# Designing a minibinder against a carbamoyltransferase domain

A binder at this site has to reconcile different kinds of chemistry. An exposed strand offers backbone hydrogen bonds, a neighbouring helix presents a greasy face of leucine and valine, and close by lie charged side chains that are costly to bury without polar partners. The target was an aspartate/ornithine carbamoyltransferase carbamoyl-P binding domain-containing protein from Burkholderiales, and the sequence used may be one domain of it.

Target sequence: MCSLARHRAFSADLTAPETAAALVAQACALADPDARTLKPLHGRRLALLSPMSGDEGQRDFNAAAIALGAQVSLVAPGLDESSSAAQIDAVAGLLSHLYDAVECQHLPETLVRHIARSTGIPVFLGLALPGHPTAVLAGQLDGSLPLAVRRGCILQAALLLAVNR

Starting minibinder, 86 residues: MEEEAVEELFREYPSARGILRRIAREVAEEYGVEVDLAEAAEFLRREKPFFRRISSSGSFDLEELKEIAEEYKRIKQELAEAFLRA

Structure prediction before any mutation:
Amino acid sequence: MCSLARHRAFSADLTAPETAAALVAQACALADPDARTLKPLHGRRLALLSPMSGDEGQRDFNAAAIALGAQVSLVAPGLDESSSAAQIDAVAGLLSHLYDAVECQHLPETLVRHIARSTGIPVFLGLALPGHPTAVLAGQLDGSLPLAVRRGCILQAALLLAVNR
Amino acid sequence: MEEEAVEELFREYPSARGILRRIAREVAEEYGVEVDLAEAAEFLRREKPFFRRISSSGSFDLEELKEIAEEYKRIKQELAEAFLRA
């Protein structure tokens, strides 16, 4: 059993108190105008797995990744609840060779968890979607900032902490 | 000359550096060889079509991603063979 990144596949409990505090601290740092020029994920590749395209979740993820300097590939997953474990493991292997992290949107949670168990890279379950548990953490940032900006900083913080670990 | 070619590859495809390091690490782990990154980058210069394809800002379906991953496996095997013979 590889002891690397398997437990980091997620990020499943980004709202645990210690993790949430780190996210908020990182997001506050990213809200600083001087921090916006750093591009800490320059050269990194992120996959966005979704059966949908052109929706707000995709745009929000892309904006956060681009703000950090990363490149995003939209991948049509070709997987569903009826996919065999071998098919899922094969897709997870492809992703782990080519990308530094994966955002999964609009996919069954059980499928996303299987992918996460089979990769050595971070996998997110709809991080940029409005229902994600970390969305509430935006309330802890400077209230003078627009909510969308605060949400973006939380999103960027999650990406940065997961990819640079 | 070798360093110039390596810099050109990484200038054109910034993510190639990360992919190269990943391939080199996997080759070292799986085949027990030490991979010189400069020599690996020189070997990979002829794989510009691969790096161009994965650096495009488009979308991929699963079949396209599978094709890219098969190219990745081929490149890794050829790199390993080159360093095992050296």
């Amino acid at each position: 059993m590889c002891s690397l990144a398997r437990h980091r596949a997620f990020s499943a409990d980004l709202t645990a108190p210690e993790t949430a505090a780190a996210l908020v601290a990182q997001a506050c740092a990213l809200a600083d105008p001087d921090a916006r020029t750093l591009k800490p994920l320059h050269g990194r590749r992120l996959a966005l797995l979704s059966p949908m395209s052109g929706d707000e979740g995709q745009r929000d993820f892309n904006a956060a990744a681009i703000a950090l300097g990363a490149q995003v590939s939209l991948v049509a997953p070709g997987l569903d609840e009826s996919s065999s474990a071998a098919q899922i493991d094969a897709v997870a292997g492809l992703l782990s060779h080519l990308y530094d992290a994966v955002e999964c949107q609009h996919l069954p949670e059980t499928l996303v968890r299987h992918i996460a168990r089979s990769t050595g890279i971070p996998v997110f379950l709809g991080l940029a979607l409005p229902g994600h548990p970390t969305a509430v953490l935006a309330g802890q940032l400077d209230g003078s900032l627009p909510l969308a900006v605060r949400r973006g900083c939380i999103l960027q913080a999650a990406l940065l902490l997961a990819v640079n670990r | 000359m070798e360093e110039e070619a390596v810099e050109e590859l990484f200038r054109e495809y910034p993510s190639a550096r990360g992919i190269l390091r990943r391939i080199a690490r996997e080759v070292a782990e799986e085949y027990g060889v030490e991979v010189d990154l400069a020599e690996a980058a020189e070997f990979l210069r002829r794989e510009k079509p691969f790096f161009r394809r994965i650096s495009s800002s488009g979308s991929f379906d699963l079949e396209e991603l599978k094709e890219i991953a098969e190219e990745y496996k081929r490149i890794k095997q050829e790199l390993a063979e080159a360093f095992l013979r050296a």

All structures and outcomes described here came from computation, and none was checked in the laboratory.

At the start, the binder's helix 2 lay against target Arg45, His97 and Asp100. Helix 3 also reached Arg45, the following loop paired with the target strand at Leu74 and Ala76, and helix 4 covered target Val91, Leu94, His97 and Leu98. Each variant was made from, and compared with, the best design so far, called the reference.

## Helices 3 and 4 and the loop between them

Changing binder Phe43 to Glu was predicted to be neutral. Neither the ring nor the carboxylate made a lasting target contact from this helix 3 position, which probably explains why so different a side chain was tolerated.

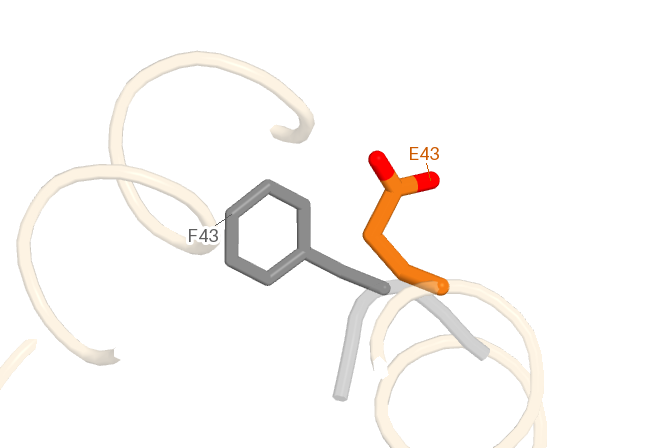
Binder Phe43 to Glu, with the old side chain gray and the new one orange; target residues, blue in close-ups, are too distant to appear here. These views use one predicted model apiece and draw its polar contacts as dashes; the text counts only contacts that most of the models share.

With binder Leu65 to Arg and Tyr72 to Arg together, computed binding went down sharply. In the reference, these helix 4 residues covered the target helix, Leu65 at Leu94 and Leu98, and Tyr72 at His97 and Leu98. The variant could not be placed reliably on the target. Charge against a hydrophobic face was a plausible cause, though neither edit was tested alone.

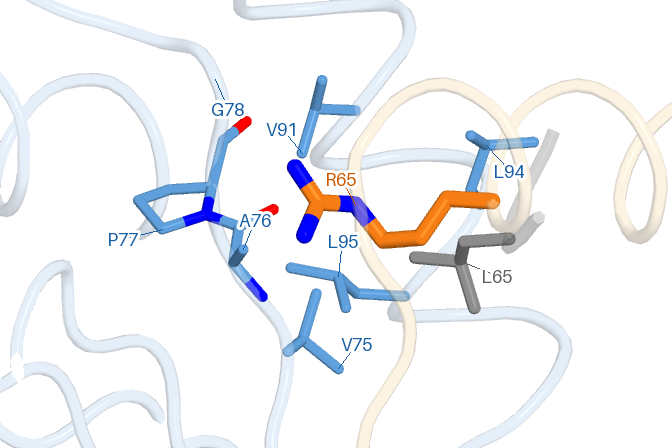
Binder Leu65 to Arg, laid onto the reference pose near target Val75, Val91, Leu94 and Leu95.

The pair Ser55 to Tyr, in binder helix 3, and Ser59 to Tyr, in the loop, left predicted binding unchanged. Ser55 had only grazed target Arg45 and Gln71, whereas Tyr55 rested against Gln71 and made a backbone hydrogen bond to it. Tyr59 kept the contact with target Leu74 and added Ala76. Losses on helix 4 may have offset these gains, as binder Leu62 left target Val91 and binder Leu65 left target Leu98.

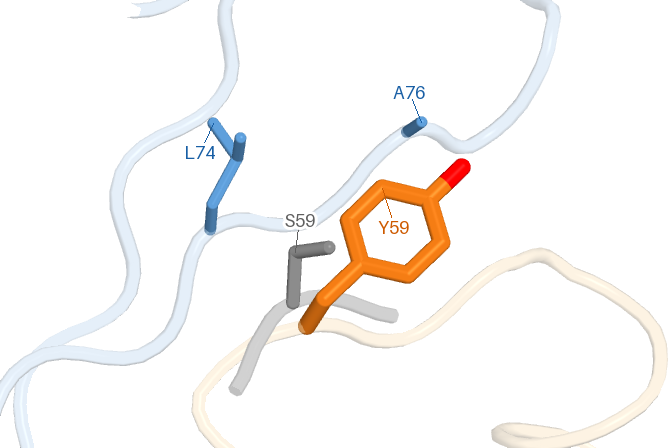
Binder Ser59 to Tyr beside target Leu74 and Ala76.

Gly58 to Ala, in the same loop, was predicted to be harmless. Glycine had made glancing contact with target Ser73 and Leu74. Alanine formed a main-chain hydrogen bond with Leu74, but this brought no evident advantage.

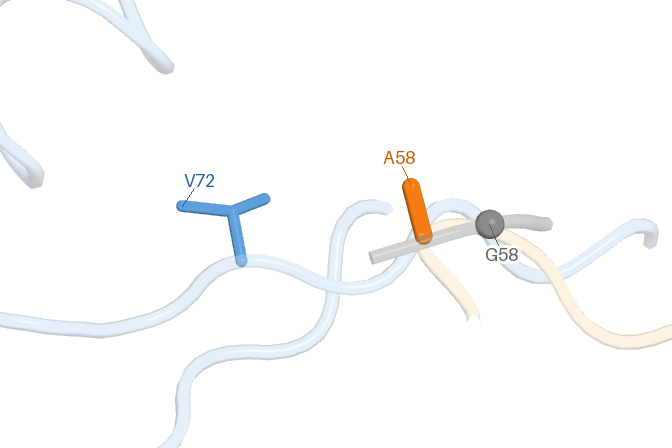
Binder Gly58 to Ala near target Val72.

## Helix 2, the loop and the binder's periphery

A variant combining binder Arg22 to Tyr with Ser55 to Arg was far less likely to bind, by the model. From helix 2, Arg22 had leaned on target His97, hydrogen-bonded to the backbone of His97 and Tyr99, and formed a salt bridge with Asp100. The variant gave no dependable binding geometry. Tyrosine may have failed to replace that network, or Arg55 may have been repelled by target Arg45, which Ser55 had only brushed.

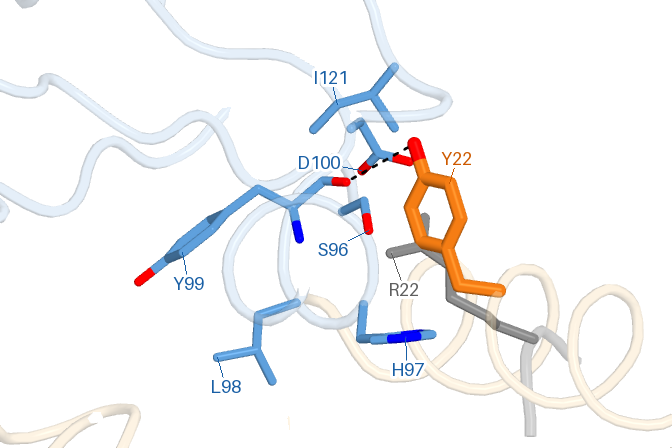
Binder Arg22 to Tyr, with target Ser96 through Asp100 and Ile121.

Predicted binding was unchanged by binder Ser59 to Phe. Like tyrosine before it, phenylalanine extended this loop residue's contact from target Leu74 to Ala76. An aromatic ring evidently fitted here while contributing little.

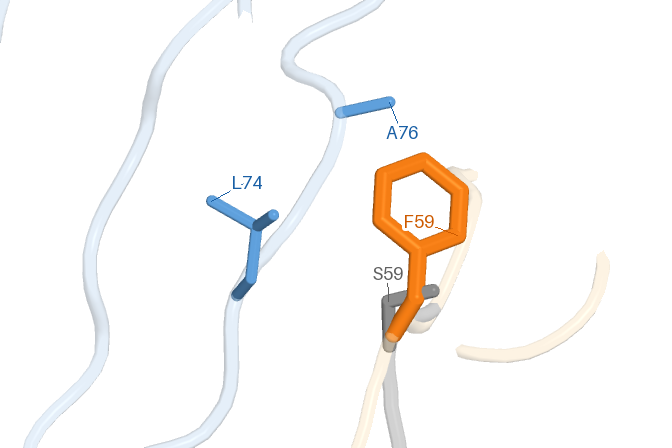
Binder Ser59 to Phe beside target Leu74 and Ala76.

Met1 to Ser and Ala5 to Val, at the binder's amino terminus and in helix 1, were together predicted to be neutral. Neither position engaged the target consistently before or after.

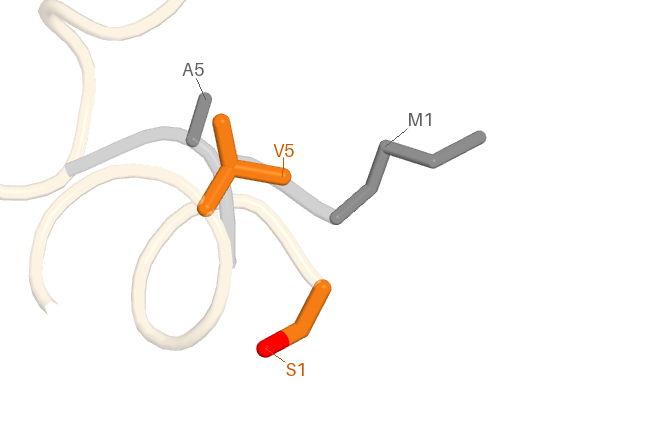
Binder Met1 to Ser and Ala5 to Val, with no target residue near enough to draw.

Binder Arg22 to Lys improved predicted binding, and this variant became the reference. Lysine stayed against target His97 and kept the hydrogen bond to the Tyr99 backbone, but bonded to the backbone of Ser96 in place of His97. The salt bridge with target Asp100 disappeared, so it was apparently dispensable. A compact ammonium group may have suited these backbone carbonyls better than arginine's broad, flat guanidinium.

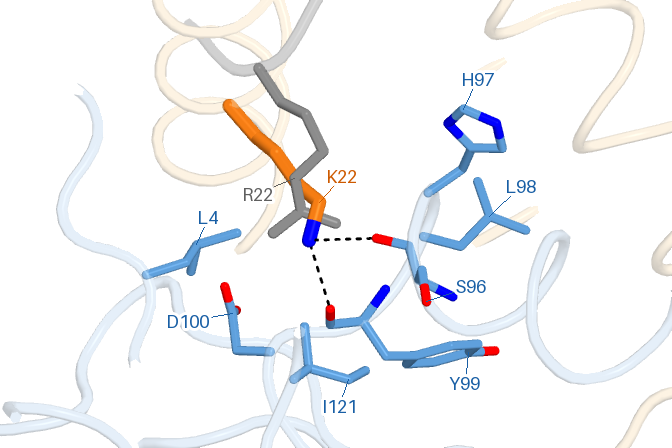
Binder Arg22 to Lys among target Ser96, His97, Tyr99 and Asp100.

Computed binding went up when binder Phe60 to Ile was combined with Tyr72 to Ala, and both edits were carried forward. In the loop, Ile60 retained the main-chain hydrogen bonds to target Leu74 and Ala76 but gave up the contact with Ser73. On helix 4, Ala72 scarcely reached target Leu98, where tyrosine had covered both His97 and Leu98. A backbone bond that binder Gly58 made to target Leu74 in the reference was also lost. These losses did not explain the gain, and neither edit could be credited separately.

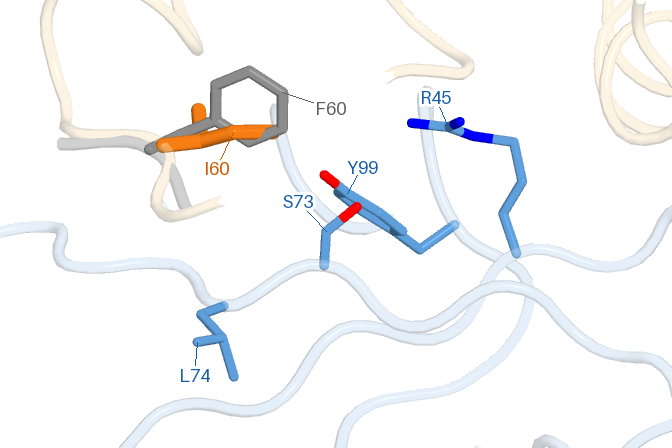
Binder Phe60 to Ile, with target Arg45, Ser73, Leu74 and Tyr99.

## The surfaces around target Arg45 and Leu98

Ser15 to Phe, on binder helix 2, was predicted to be deleterious. In the reference, serine sat against target Arg45 and Gln71 and hydrogen-bonded to Gln71. Phenylalanine spread further, onto target Gly43 and Ala70, and binder Lys22 gained contact with target Leu98, but the hydrogen bond was gone. On this polar patch, extra coverage seemed a poor exchange for a well-placed hydroxyl.

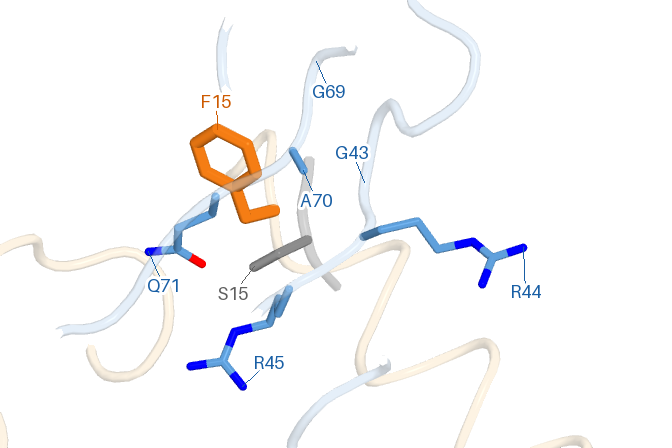
Binder Ser15 to Phe near target Gly43, Arg45, Ala70 and Gln71.

One turn along the helix, Gly18 to Pro greatly reduced predicted binding. Proline settled against target Gly43, which glycine had hardly reached. Meanwhile binder Ile19 lost contact with target Leu98, binder Lys22 with target His97, and binder Ile54 lost its backbone hydrogen bond to target Gln71. Proline lacks the amide hydrogen that a helix normally uses, so it may have distorted helix 2 and shifted its neighbours.

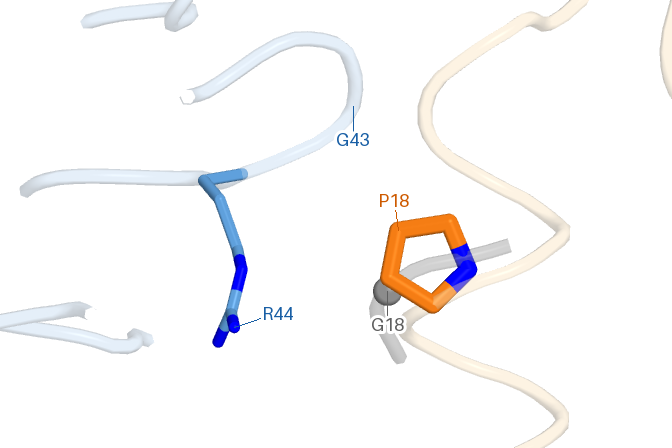
Binder Gly18 to Pro beside target Gly43 and Arg44.

On binder helix 4, Ile68 to Tyr was predicted to be neutral. Either side chain lay against target Leu98, suggesting that a ring could cover it about as well as an aliphatic group. New contacts from binder Ile60 to target Val75 and from binder Leu65 to target Leu95 made no appreciable difference.

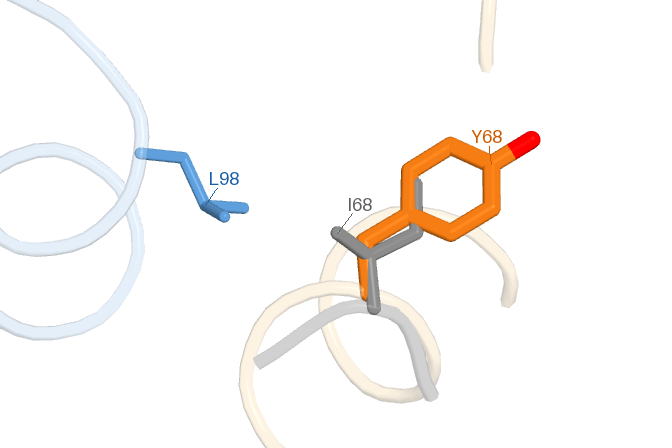
Binder Ile68 to Tyr next to target Leu98.

Binder Gly18 to Ser made the design far more likely to bind, by the model, and gave the new reference. Where glycine had merely skimmed target Gly43, serine rested against Arg45 and hydrogen-bonded to Asp100. Its hydroxyl thus supplied a partner for the carboxylate that binder Arg22 had once engaged. The likely advantage was a short polar side chain that, unlike proline, left the helical backbone free to hydrogen-bond normally.

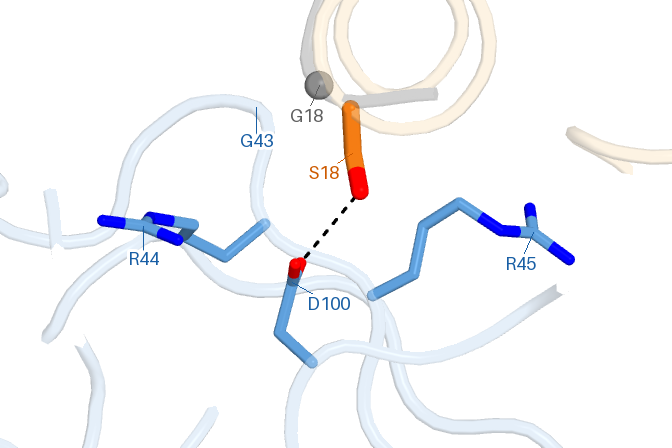
Binder Gly18 to Ser, with target Gly43, Arg44, Arg45 and Asp100.

## The target's strand edge and adjoining helix

Changing binder Lys66 to Gly left computed binding about level. This helix 4 position had only marginal contact with target Leu94 in either form, so the lysine seemed to add little to the interface. Binder Ile60 again picked up target Val75, without evident benefit.

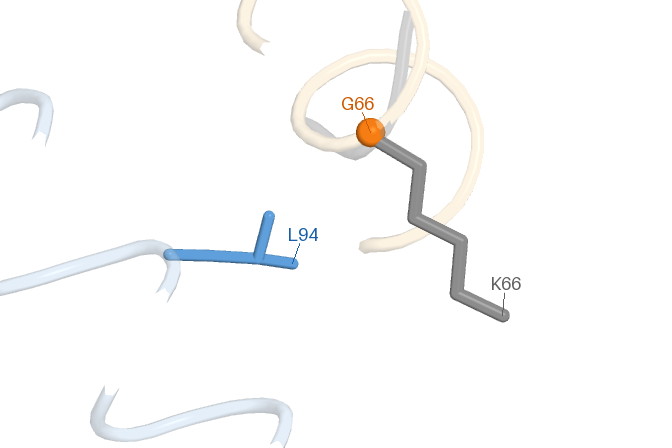
Binder Lys66 to Gly near target Leu94.

Ile60 to Val, in the binder loop, was predicted to be harmless. Valine preserved the main-chain bonds to target Leu74 and Ala76 and added contact with Val75. Binder Leu65 traded target Leu94 for Val75, while binder Lys66 moved against Leu94. Both beta-branched residues appeared to suit the strand pairing, and the reference kept isoleucine.

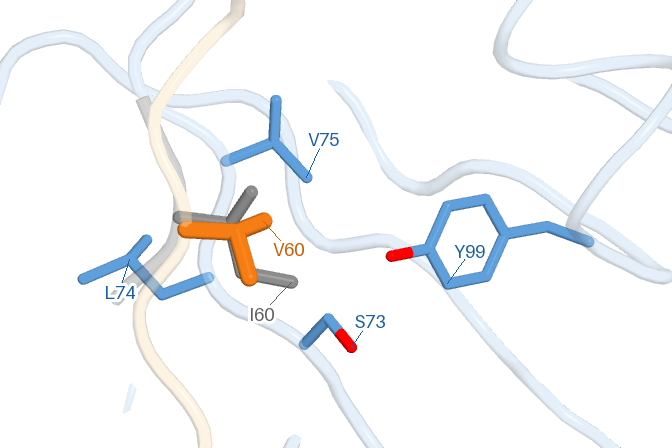
Binder Ile60 to Val, with target Ser73, Leu74, Val75 and Tyr99.

Together, binder Pro14 to Tyr and Ile60 to Tyr were predicted to be very harmful. On helix 2, Tyr14 kept proline's contact with target His42 and added Gln71. Tyr60 maintained the strand pairing and met target Ser73, as Phe60 had, while binder Leu62 reached target Gly78. However, binder Ile19 lost target Arg45, and binder Arg21 drew away from the like-charged target Arg44. The rings may have displaced helix 2 at a cost exceeding any relief of repulsion, but their individual effects were unresolved.

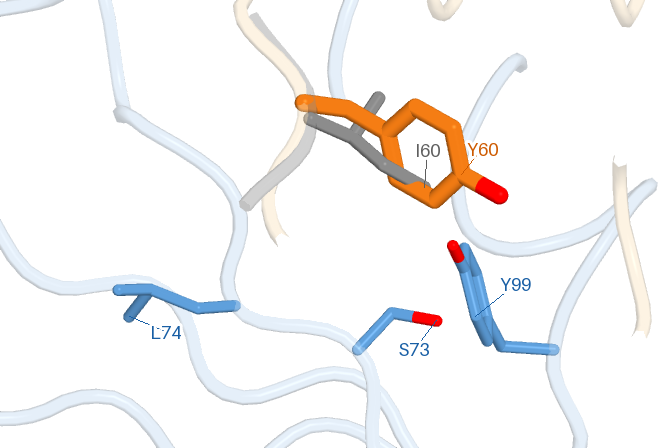
Binder Ile60 to Tyr near target Ser73, Leu74 and Tyr99.

Binder Lys22 to Gly with Leu65 to Ile sent computed binding steeply down. Lys22 had bonded to the backbone of target Ser96 and Tyr99 while lying along His97, Leu98 and Tyr99, and Leu65 had covered target Leu94 and Leu98. No trustworthy arrangement of the complex emerged for the variant. Removing the lysine side chain was a plausible cause, although beta-branching at position 65 could also have disturbed the fit.

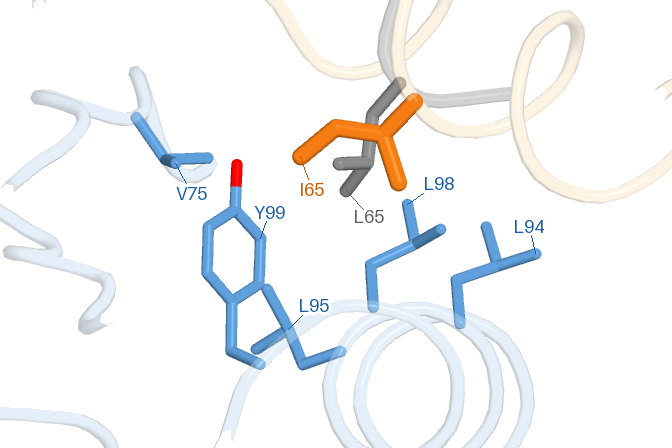
Binder Leu65 to Ile among target Val75, Leu94, Leu95, Leu98 and Tyr99.

The combination of binder Lys22 to Ser and Gly58 to Tyr was predicted to be strongly deleterious. Ser22 lost lysine's hydrogen bonds and kept only a faint contact with target His97, whereas Tyr58 preserved the main-chain bond to target Leu74 seen in the reference. Binder Ser55 gained a backbone bond to target Gln71, but target Arg45 lost its hydrogen bond with binder Ser15 and its contact with binder Ser18. Serine was probably too short to anchor helix 2, though a contribution from Tyr58 could not be excluded.

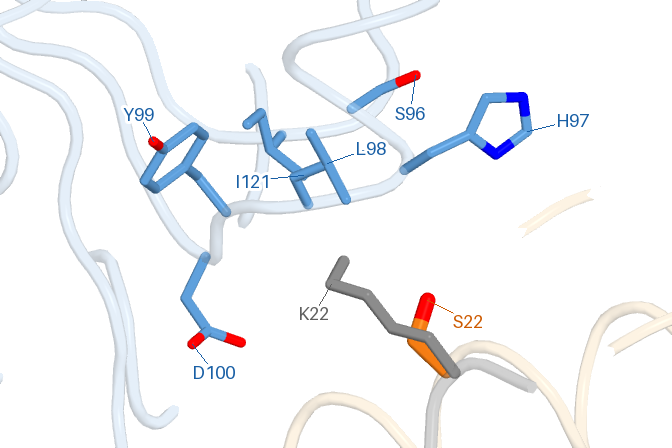
Binder Lys22 to Ser, with target Ser96 through Asp100 and Ile121.

## The interface as a whole

The best design carried Gly18 to Ser, Arg22 to Lys, Phe60 to Ile and Tyr72 to Ala. Its predicted binding was greatly improved over the start, and its interface was modelled with confidence.

Final sequence: MEEEAVEELFREYPSARSILRKIAREVAEEYGVEVDLAEAAEFLRREKPFFRRISSSGSIDLEELKEIAEEAKRIKQELAEAFLRA

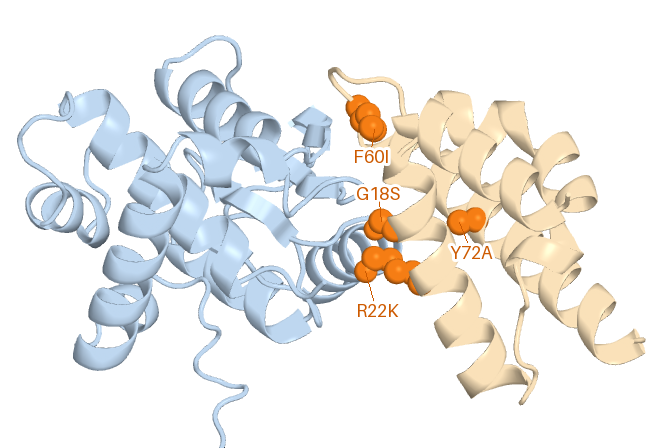
The final complex, with the target pale blue, the binder pale orange and the side chains that differ from the start as orange spheres.

The predictions favored well-placed polar groups on binder helix 2. Serine at 18, facing target Arg45 and Asp100, gave the largest gain. Serine at 15 hydrogen-bonded to target Arg45 and Gln71, and lysine at 22 reached the backbone of target Ser96 and Tyr99. Binder Ile19 and Ile54 against target Arg45, and binder Glu26 bonded to target His97, also belonged to this interface but were never varied.

Along the target strand, the favored designs paired the backbone of binder positions 58 and 60 with target Leu74 and Ala76, with isoleucine or valine serving about equally at 60. On helix 4, they kept hydrophobic side chains at 62, 65 and 68 over target Val91, Leu94 and Leu98, while alanine sufficed at 72.

The predictions argued against proline at binder position 18 and phenylalanine at 15. With less certainty, because the edits came in pairs, they also disfavored losing the long cationic side chain at 22, placing arginines at 65 and 72, and placing tyrosines at 14 and 60. Added aromatic bulk often made new contacts, but it never improved predicted binding.